Sequence variants of a minibinder against an HTH gntR-type domain-containing protein

Our target is an HTH gntR-type domain-containing protein: MSFDFLPDKPIYQQLIDRITGDLIRGALQPGEKLPSVREYAVEAGVNANTMQRVYKELEGMGITETKRGQGTFVTENAERLGQLREEKKAQLIDDFIRNIEALGFTEEEIAESMTRRRQP

Our starting design is a 92-residue minibinder: GEAEIIEEIRRFMRRIVREFGSFRSDDDLFRVVERFFERMERRARREGLRRLARIARKMKEYFGALSPERIRRVMLRGVQAPNFAAFVHRFD

Modelled complex:
Amino acid sequence: MSFDFLPDKPIYQQLIDRITGDLIRGALQPGEKLPSVREYAVEAGVNANTMQRVYKELEGMGITETKRGQGTFVTENAERLGQLREEKKAQLIDDFIRNIEALGFTEEEIAESMTRRRQP
Amino acid sequence: GEAEIIEEIRRFMRRIVREFGSFRSDDDLFRVVERFFERMERRARREGLRRLARIARKMKEYFGALSPERIRRVMLRGVQAPNFAAFVHRFD
Repeated sequence: MSFDFLPDKPIYQQLIDRITGDLIRGALQPGEKLPSVREYAVEAGVNANTMQRVYKELEGMGITETKRGQGTFVTENAERLGQLREEKKAQLIDDFIRNIEALGFTEEEIAESMTRRRQP
Repeated sequence: GEAEIIEEIRRFMRRIVREFGSFRSDDDLFRVVERFFERMERRARREGLRRLARIARKMKEYFGALSPERIRRVMLRGVQAPNFAAFVHRFD
């Protein structure tokens, strides 16, 4: 029915994060048609200006393309989609490393813990 | 002070919920909500309440992004909360 938005983060950013997350997880496929701005605004419970900003930013990131008279589609540019996936992974790793270094953990200590966590 | 500003926010939100069907257009609702939180931000800043001023700005941005129906629902839940000040501080 509706999205739950956190009060301490911009709503347009939360929508961008949701859509790019769906793409990385494979819930959105290359070439898939997105809902119209109007349809998605109703579904998400936001005004049209907010959703227009989201779609414009997604297109500026190169992960969607608007086909005149047909709507907005996830890009079929596999190179760009691969870059998006690697960028998010690198960001998460950088954040993780920064956090563990702030607490004084060693790389070796963390590597050992990561090995134990892995299950066949 | 802070208590007075928070109470004024509560009263405004109760008024929006109560008078929701009286707005002539969605743009009128958006403008009223925007102007109110701008006023609260300026008042908080003038009184040296920098955290509350930031909260008012975030509330302006939050409600300004929502559909009219969602504005009503979120404001209703806020005014029904047992601790309204805590609801306001979640926007920090």

Every structure here is a prediction, and the effect of each substitution is inferred from computation, not measured.

1. We begin with Y62→I + S67→Q, using the starting design as the template. Binder Y62, in helix 3, lies against target F5, P7 and I11 and hydrogen-bonds to the F5 backbone. Binder S67, in the following loop, hydrogen-bonds to target G45 and touches V46. The modelled interface deteriorates sharply. No reliable binding arrangement emerges, so we cannot tell which substitution costs more.

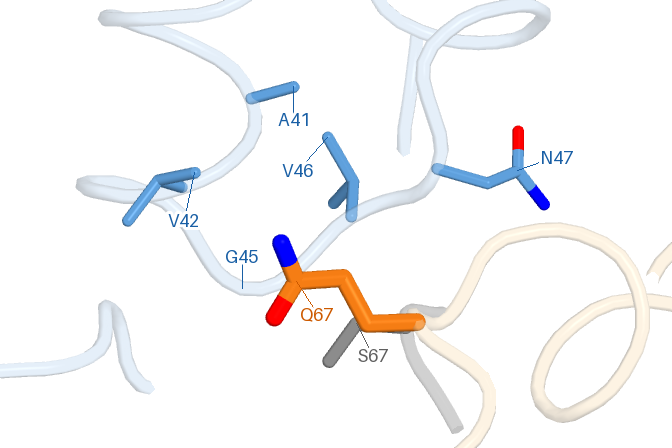
S67→Q, with the old side chain in gray, the new one in orange, and target residues including G45, V46 and N47 in blue. Each close-up shows one of several predicted models, with close polar atoms joined by dashes; the text goes by what most predictions agree on, which may be fewer bonds.

2. Next comes F91→I + D92→E, at the binder's C-terminus, where F91 rests on target P7 and D92 grazes target D8. The modelled interface deteriorates, and the binder's placement becomes uncertain. Aromatic rings often pack well on proline, but we have no contacts to confirm that explanation.

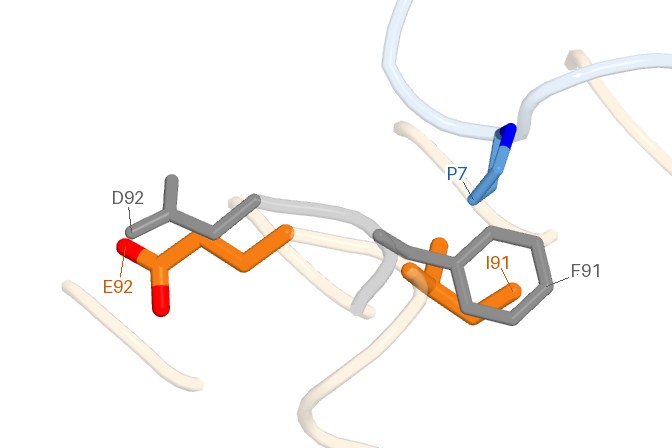
F91→I + D92→E beside target P7.

3. Consider A65→R + D92→K. Binder A65 ends helix 3 against target I11 and T50, its backbone hydrogen-bonded to N47 and T50, while binder D92 only brushes target D8. We see a large deterioration, with no dependable model of the complex. Arginine may be too big for so close an approach.

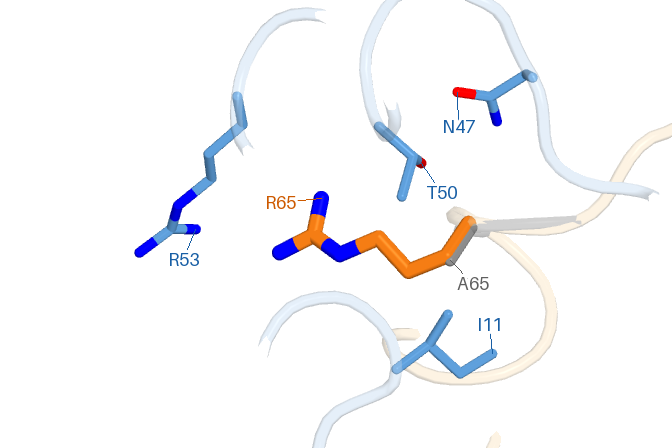
A65→R among target I11, N47, T50 and R53.

4. K58→Y + A65→H changes that same alanine, along with a binder lysine that skims target D8. Again the modelled interface deteriorates severely, and the binder cannot be placed with confidence. Crowding at position 65 is plausible, though the tyrosine could contribute.

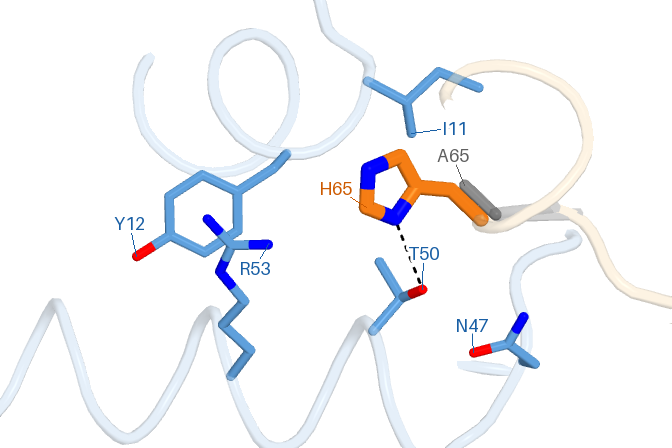
A65→H with target I11, Y12, N47 and T50.

5. Now take R70→I + F91→T. Binder R70, in helix 4, hydrogen-bonds to the target's F3 backbone, and F91 covers target P7. The modelled interface holds roughly steady, and we keep the template. I70 settles against target G45, T91 hardly reaches P7, and target F5 loses its hydrogen bond from binder Y62 and its packing with L66. The new packing may offset these losses.

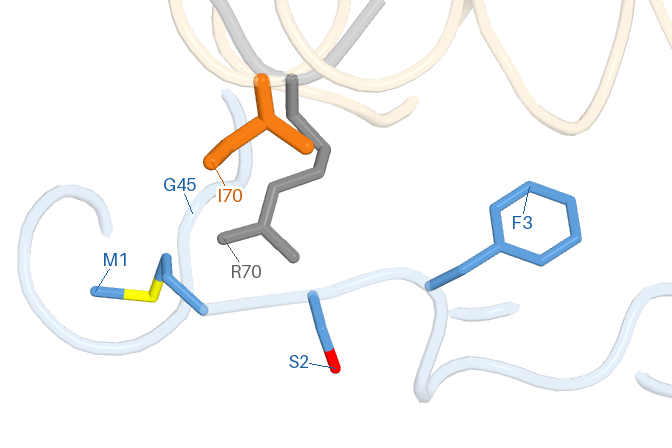
R70→I near target S2, F3 and G45.

6. S67→I + F91→M replaces the serine at target G45 and V46 and the ring on target P7. This variant's modelled interface deteriorates, leaving no trustworthy geometry. One possible cost is that isoleucine's side chain cannot hydrogen-bond as serine's does.

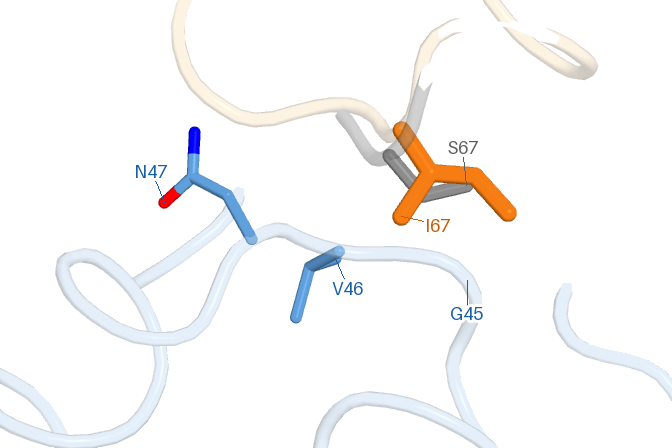
S67→I alongside target G45, V46 and N47.

7. With K58→M + Y62→G, we change the lysine near target D8 and the tyrosine spanning target F5, P7 and I11. The deterioration is steep, and the binding arrangement is unresolved. Glycine removes the whole side chain and tends to destabilize helices, so it is the likelier cause.

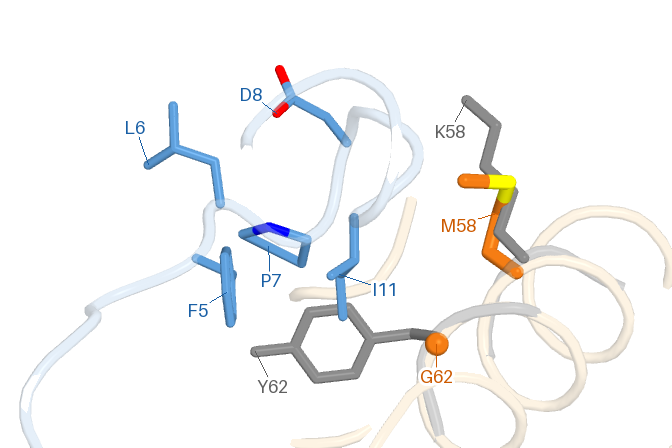
K58→M + Y62→G with target F5, P7, D8 and I11.

8. L66→I + S67→Q alters neighbours in the binder's loop. L66 contacts target F5 and I11 and bonds through its backbone to N47; S67 holds target G45. The modelled interface deteriorates, with no clear placement to inspect. Perhaps a branch near the backbone, or the longer glutamine, disturbs the loop's fit.

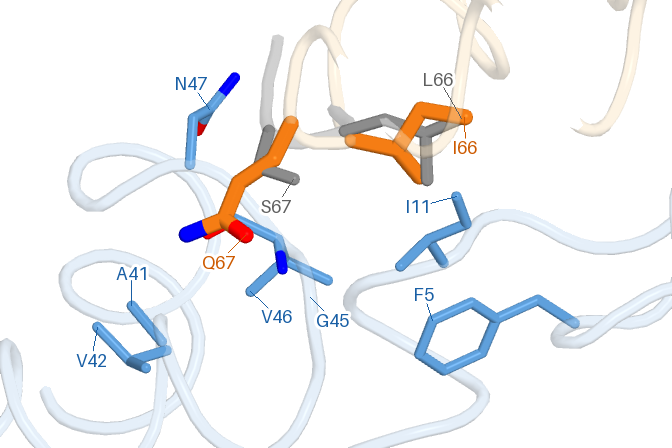
L66→I + S67→Q facing target F5, I11, G45 and N47.

9. What about Y62→R + A65→D? Both original residues touch target I11, with Y62 also on F5 and P7, and A65 on T50. The modelled interface deteriorates greatly. The new contacts cannot be read reliably, but charges probably suit this largely nonpolar patch poorly.

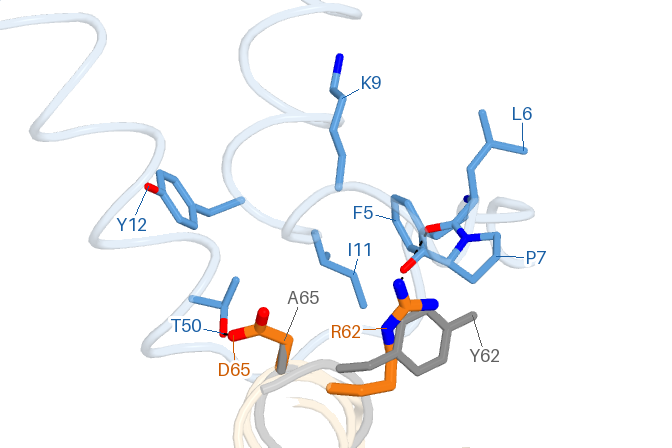
Y62→R + A65→D with target F5, P7, I11 and T50.

10. We turn to F30→Y + R90→A. Binder F30, in helix 2, just reaches target N47, and R90, in helix 5, leans on target P7. The modelled interface improves, and this variant becomes the template. Y30 remains marginal at N47, and A90 only skims P7 and D8, so the contacts do not explain the gain.

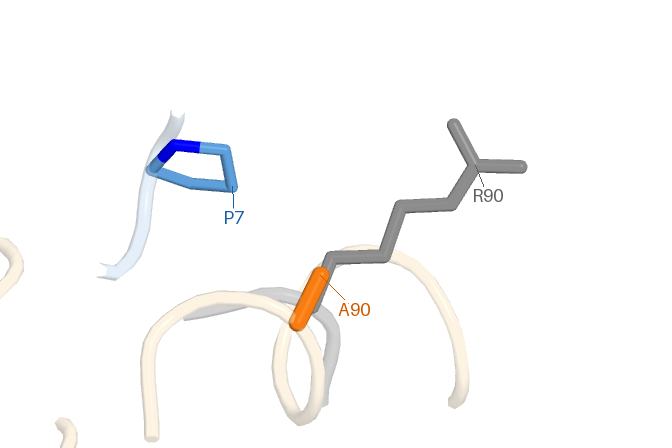
R90→A next to target P7.

11. Y30→T + Y62→M replaces one tyrosine at the fringe of target N47 and another on target F5, P7 and I11. Here the modelled interface deteriorates. T30 stays peripheral, M62 keeps only I11, and binder F91 leaves P7. Binder A65 and L66 gain backbone hydrogen bonds to N47, and R70 meets F5, but this apparently cannot repay the lost aromatic packing.

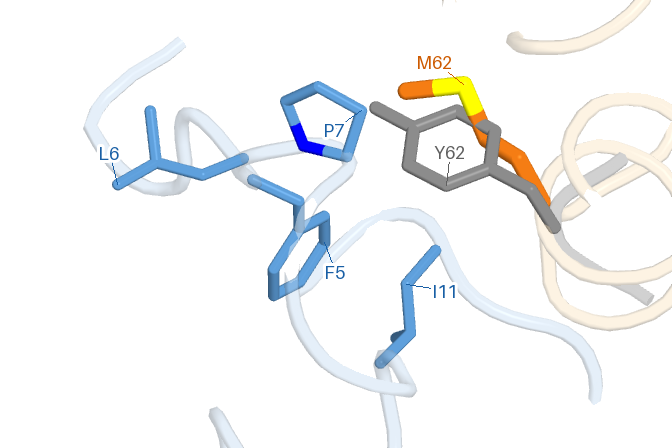
Y62→M beside target F5, L6, P7 and I11.

12. In Y62→F + R70→N, we change the binder side chains that hydrogen-bond to the target backbone at F5 and F3, respectively. The modelled interface improves, and both substitutions enter the template. F62 lacks the hydrogen bond but still covers F5, P7 and I11, suggesting that the ring matters more than the hydroxyl. N70 now lies against target G45 and bonds to its backbone, which may suit a short polar side chain.

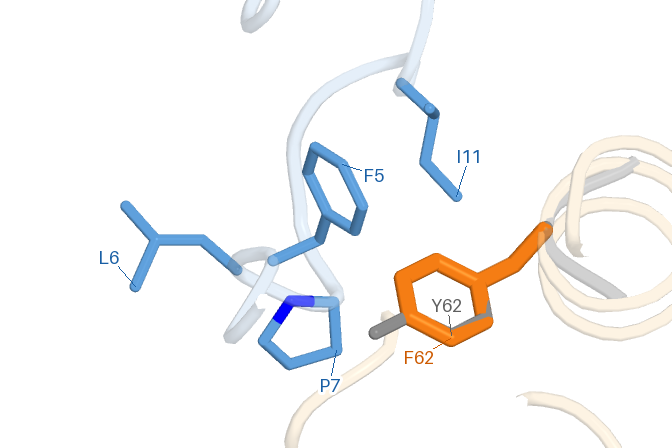
Y62→F with target F5, L6, P7 and I11.

13. F62→Y + S67→N returns the hydroxyl to the ring on target F5, P7 and I11, and replaces the serine bonded to target G45. The result is an improvement, which we carry forward as the template. Y62 regains its bond to F5, while N67 keeps the backbone bond and packing but not serine's side-chain bond. Binder A65 and R73 gain hydrogen bonds to target N47 and F3, respectively, and binder A90 closes on P7. The binder may be better seated overall, though neither substitution is tested alone.

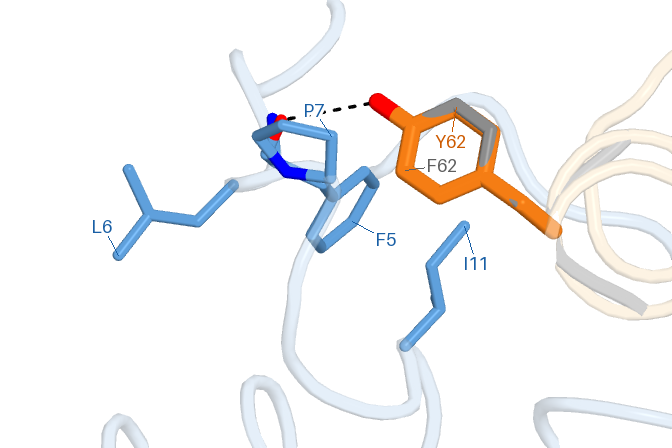
F62→Y against target F5, L6, P7 and I11.

14. Now N67→I + R77→Y. Binder N67 sits on target G45 and V46, and R77 forms a salt bridge with target D4. The modelled interface deteriorates. I67 preserves the loop contacts, but Y77 trades the salt bridge for packing on target F3. Binder N70 loses its bond to target S2 and its packing on G45, and R73 its bond to F3, so a loosened helix 4 is a likely reason.

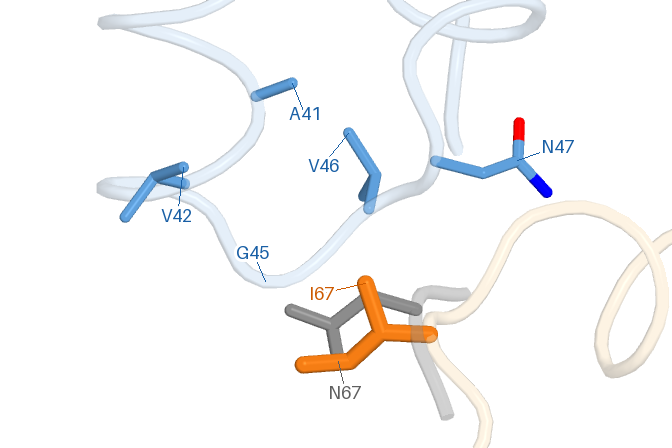
N67→I near target G45, V46 and N47.

15. Y62→T + A65→D changes the ring over target F5, P7 and I11 and the alanine against target I11 and T50. A large deterioration follows. D65 stays in place and even hydrogen-bonds to T50, but T62 scarcely reaches P7 and I11. Binder L66, N70 and R73 also lose contacts. Lost ring packing probably matters, as may the cost of burying a charge.

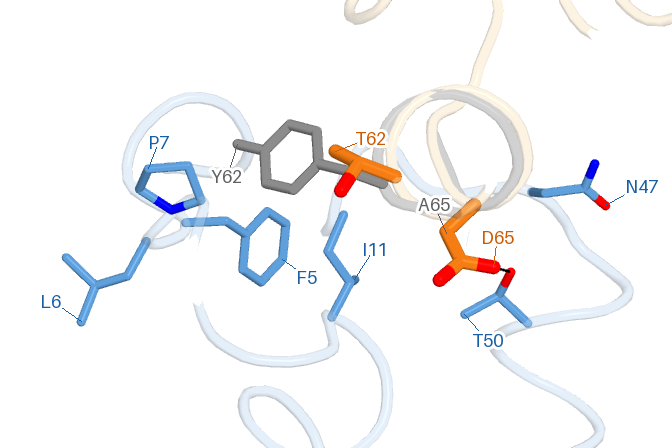
Y62→T + A65→D among target F5, P7, I11, N47 and T50.

16. Take R73→Y + F91→M. Binder R73 bonds to the target's F3 backbone and pairs with its acidic D4, while F91 rests on target P7. The modelled interface deteriorates sharply. Y73 finds no lasting contact, and M91 still meets P7, although binder A90 no longer does. That points to the arginine's polar contacts as the main loss.

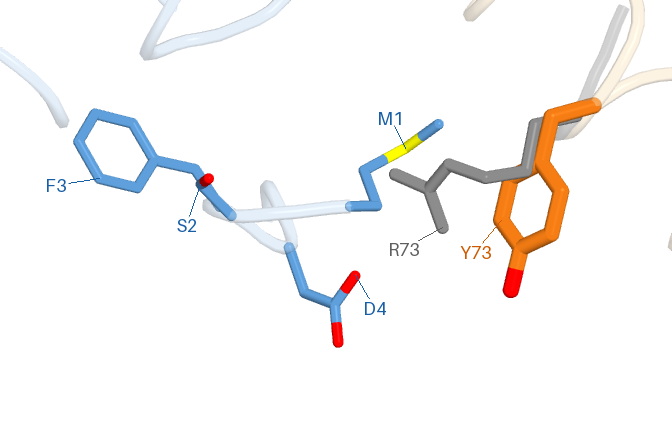
R73→Y beside target S2, F3 and D4.

17. L66→F + F91→V changes the leucine on target F5 and I11 and the ring on target P7. The modelled interface deteriorates heavily. F66 retains only its backbone bond to target N47, and V91 is almost clear of P7. Binder Y62 leaves F5 to bond with the target backbone at L6 and P7, and N70 releases target S2. The bulkier residue at 66 may be displacing its neighbours.

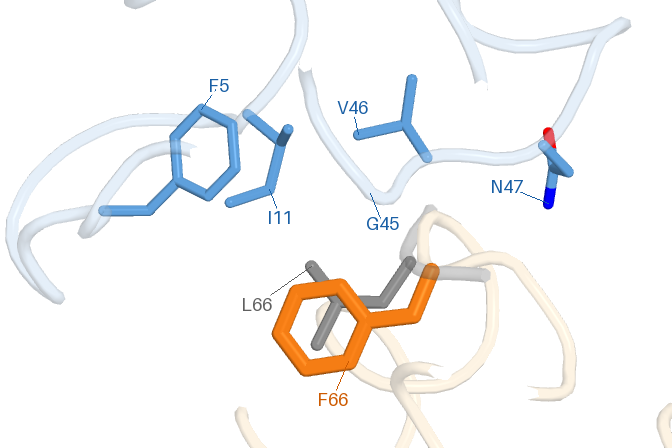
L66→F with target F5, I11 and N47.

The best design is variant 13, whose modelled interface is confidently predicted and much improved over the start. It carries F30→Y + S67→N + R70→N + R90→A: GEAEIIEEIRRFMRRIVREFGSFRSDDDLYRVVERFFERMERRARREGLRRLARIARKMKEYFGALNPENIRRVMLRGVQAPNFAAFVHAFD

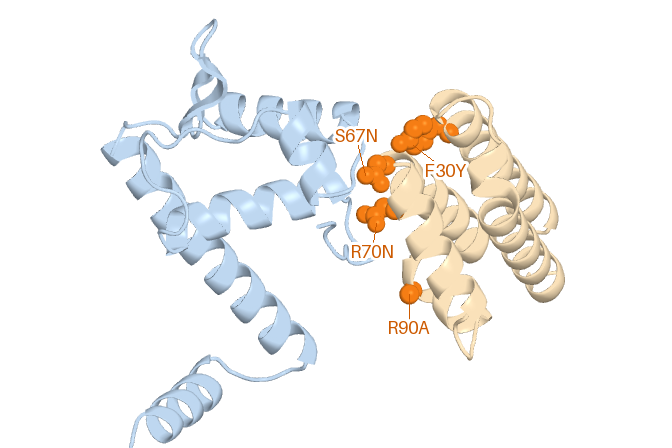
The final complex, with the target in pale blue, the binder in pale orange and side chains that differ from the start as orange spheres.

So what does this target want? Because the substitutions come in pairs, our reading of each position is an inference. At the nonpolar patch formed by target F5, P7 and I11, the predictions favor tyrosine or phenylalanine at binder position 62, a small alanine at 65 and leucine at 66. Alongside, the binder's backbone from G64 to N67 hydrogen-bonds to target G45, N47 and T50.

Around that centre, they favor short polar side chains, here asparagines, at binder positions 67 and 70 beside target G45, and arginines at 73 and 77 to pair with target D4. Binder A90 and F91 cover target P7, although one variant gives up that ring at little apparent cost. The predictions argue against bulk or charge at binder position 65, a non-aromatic residue at 62, a reshaped side chain at 66, and surrendering the salt bridges to target D4.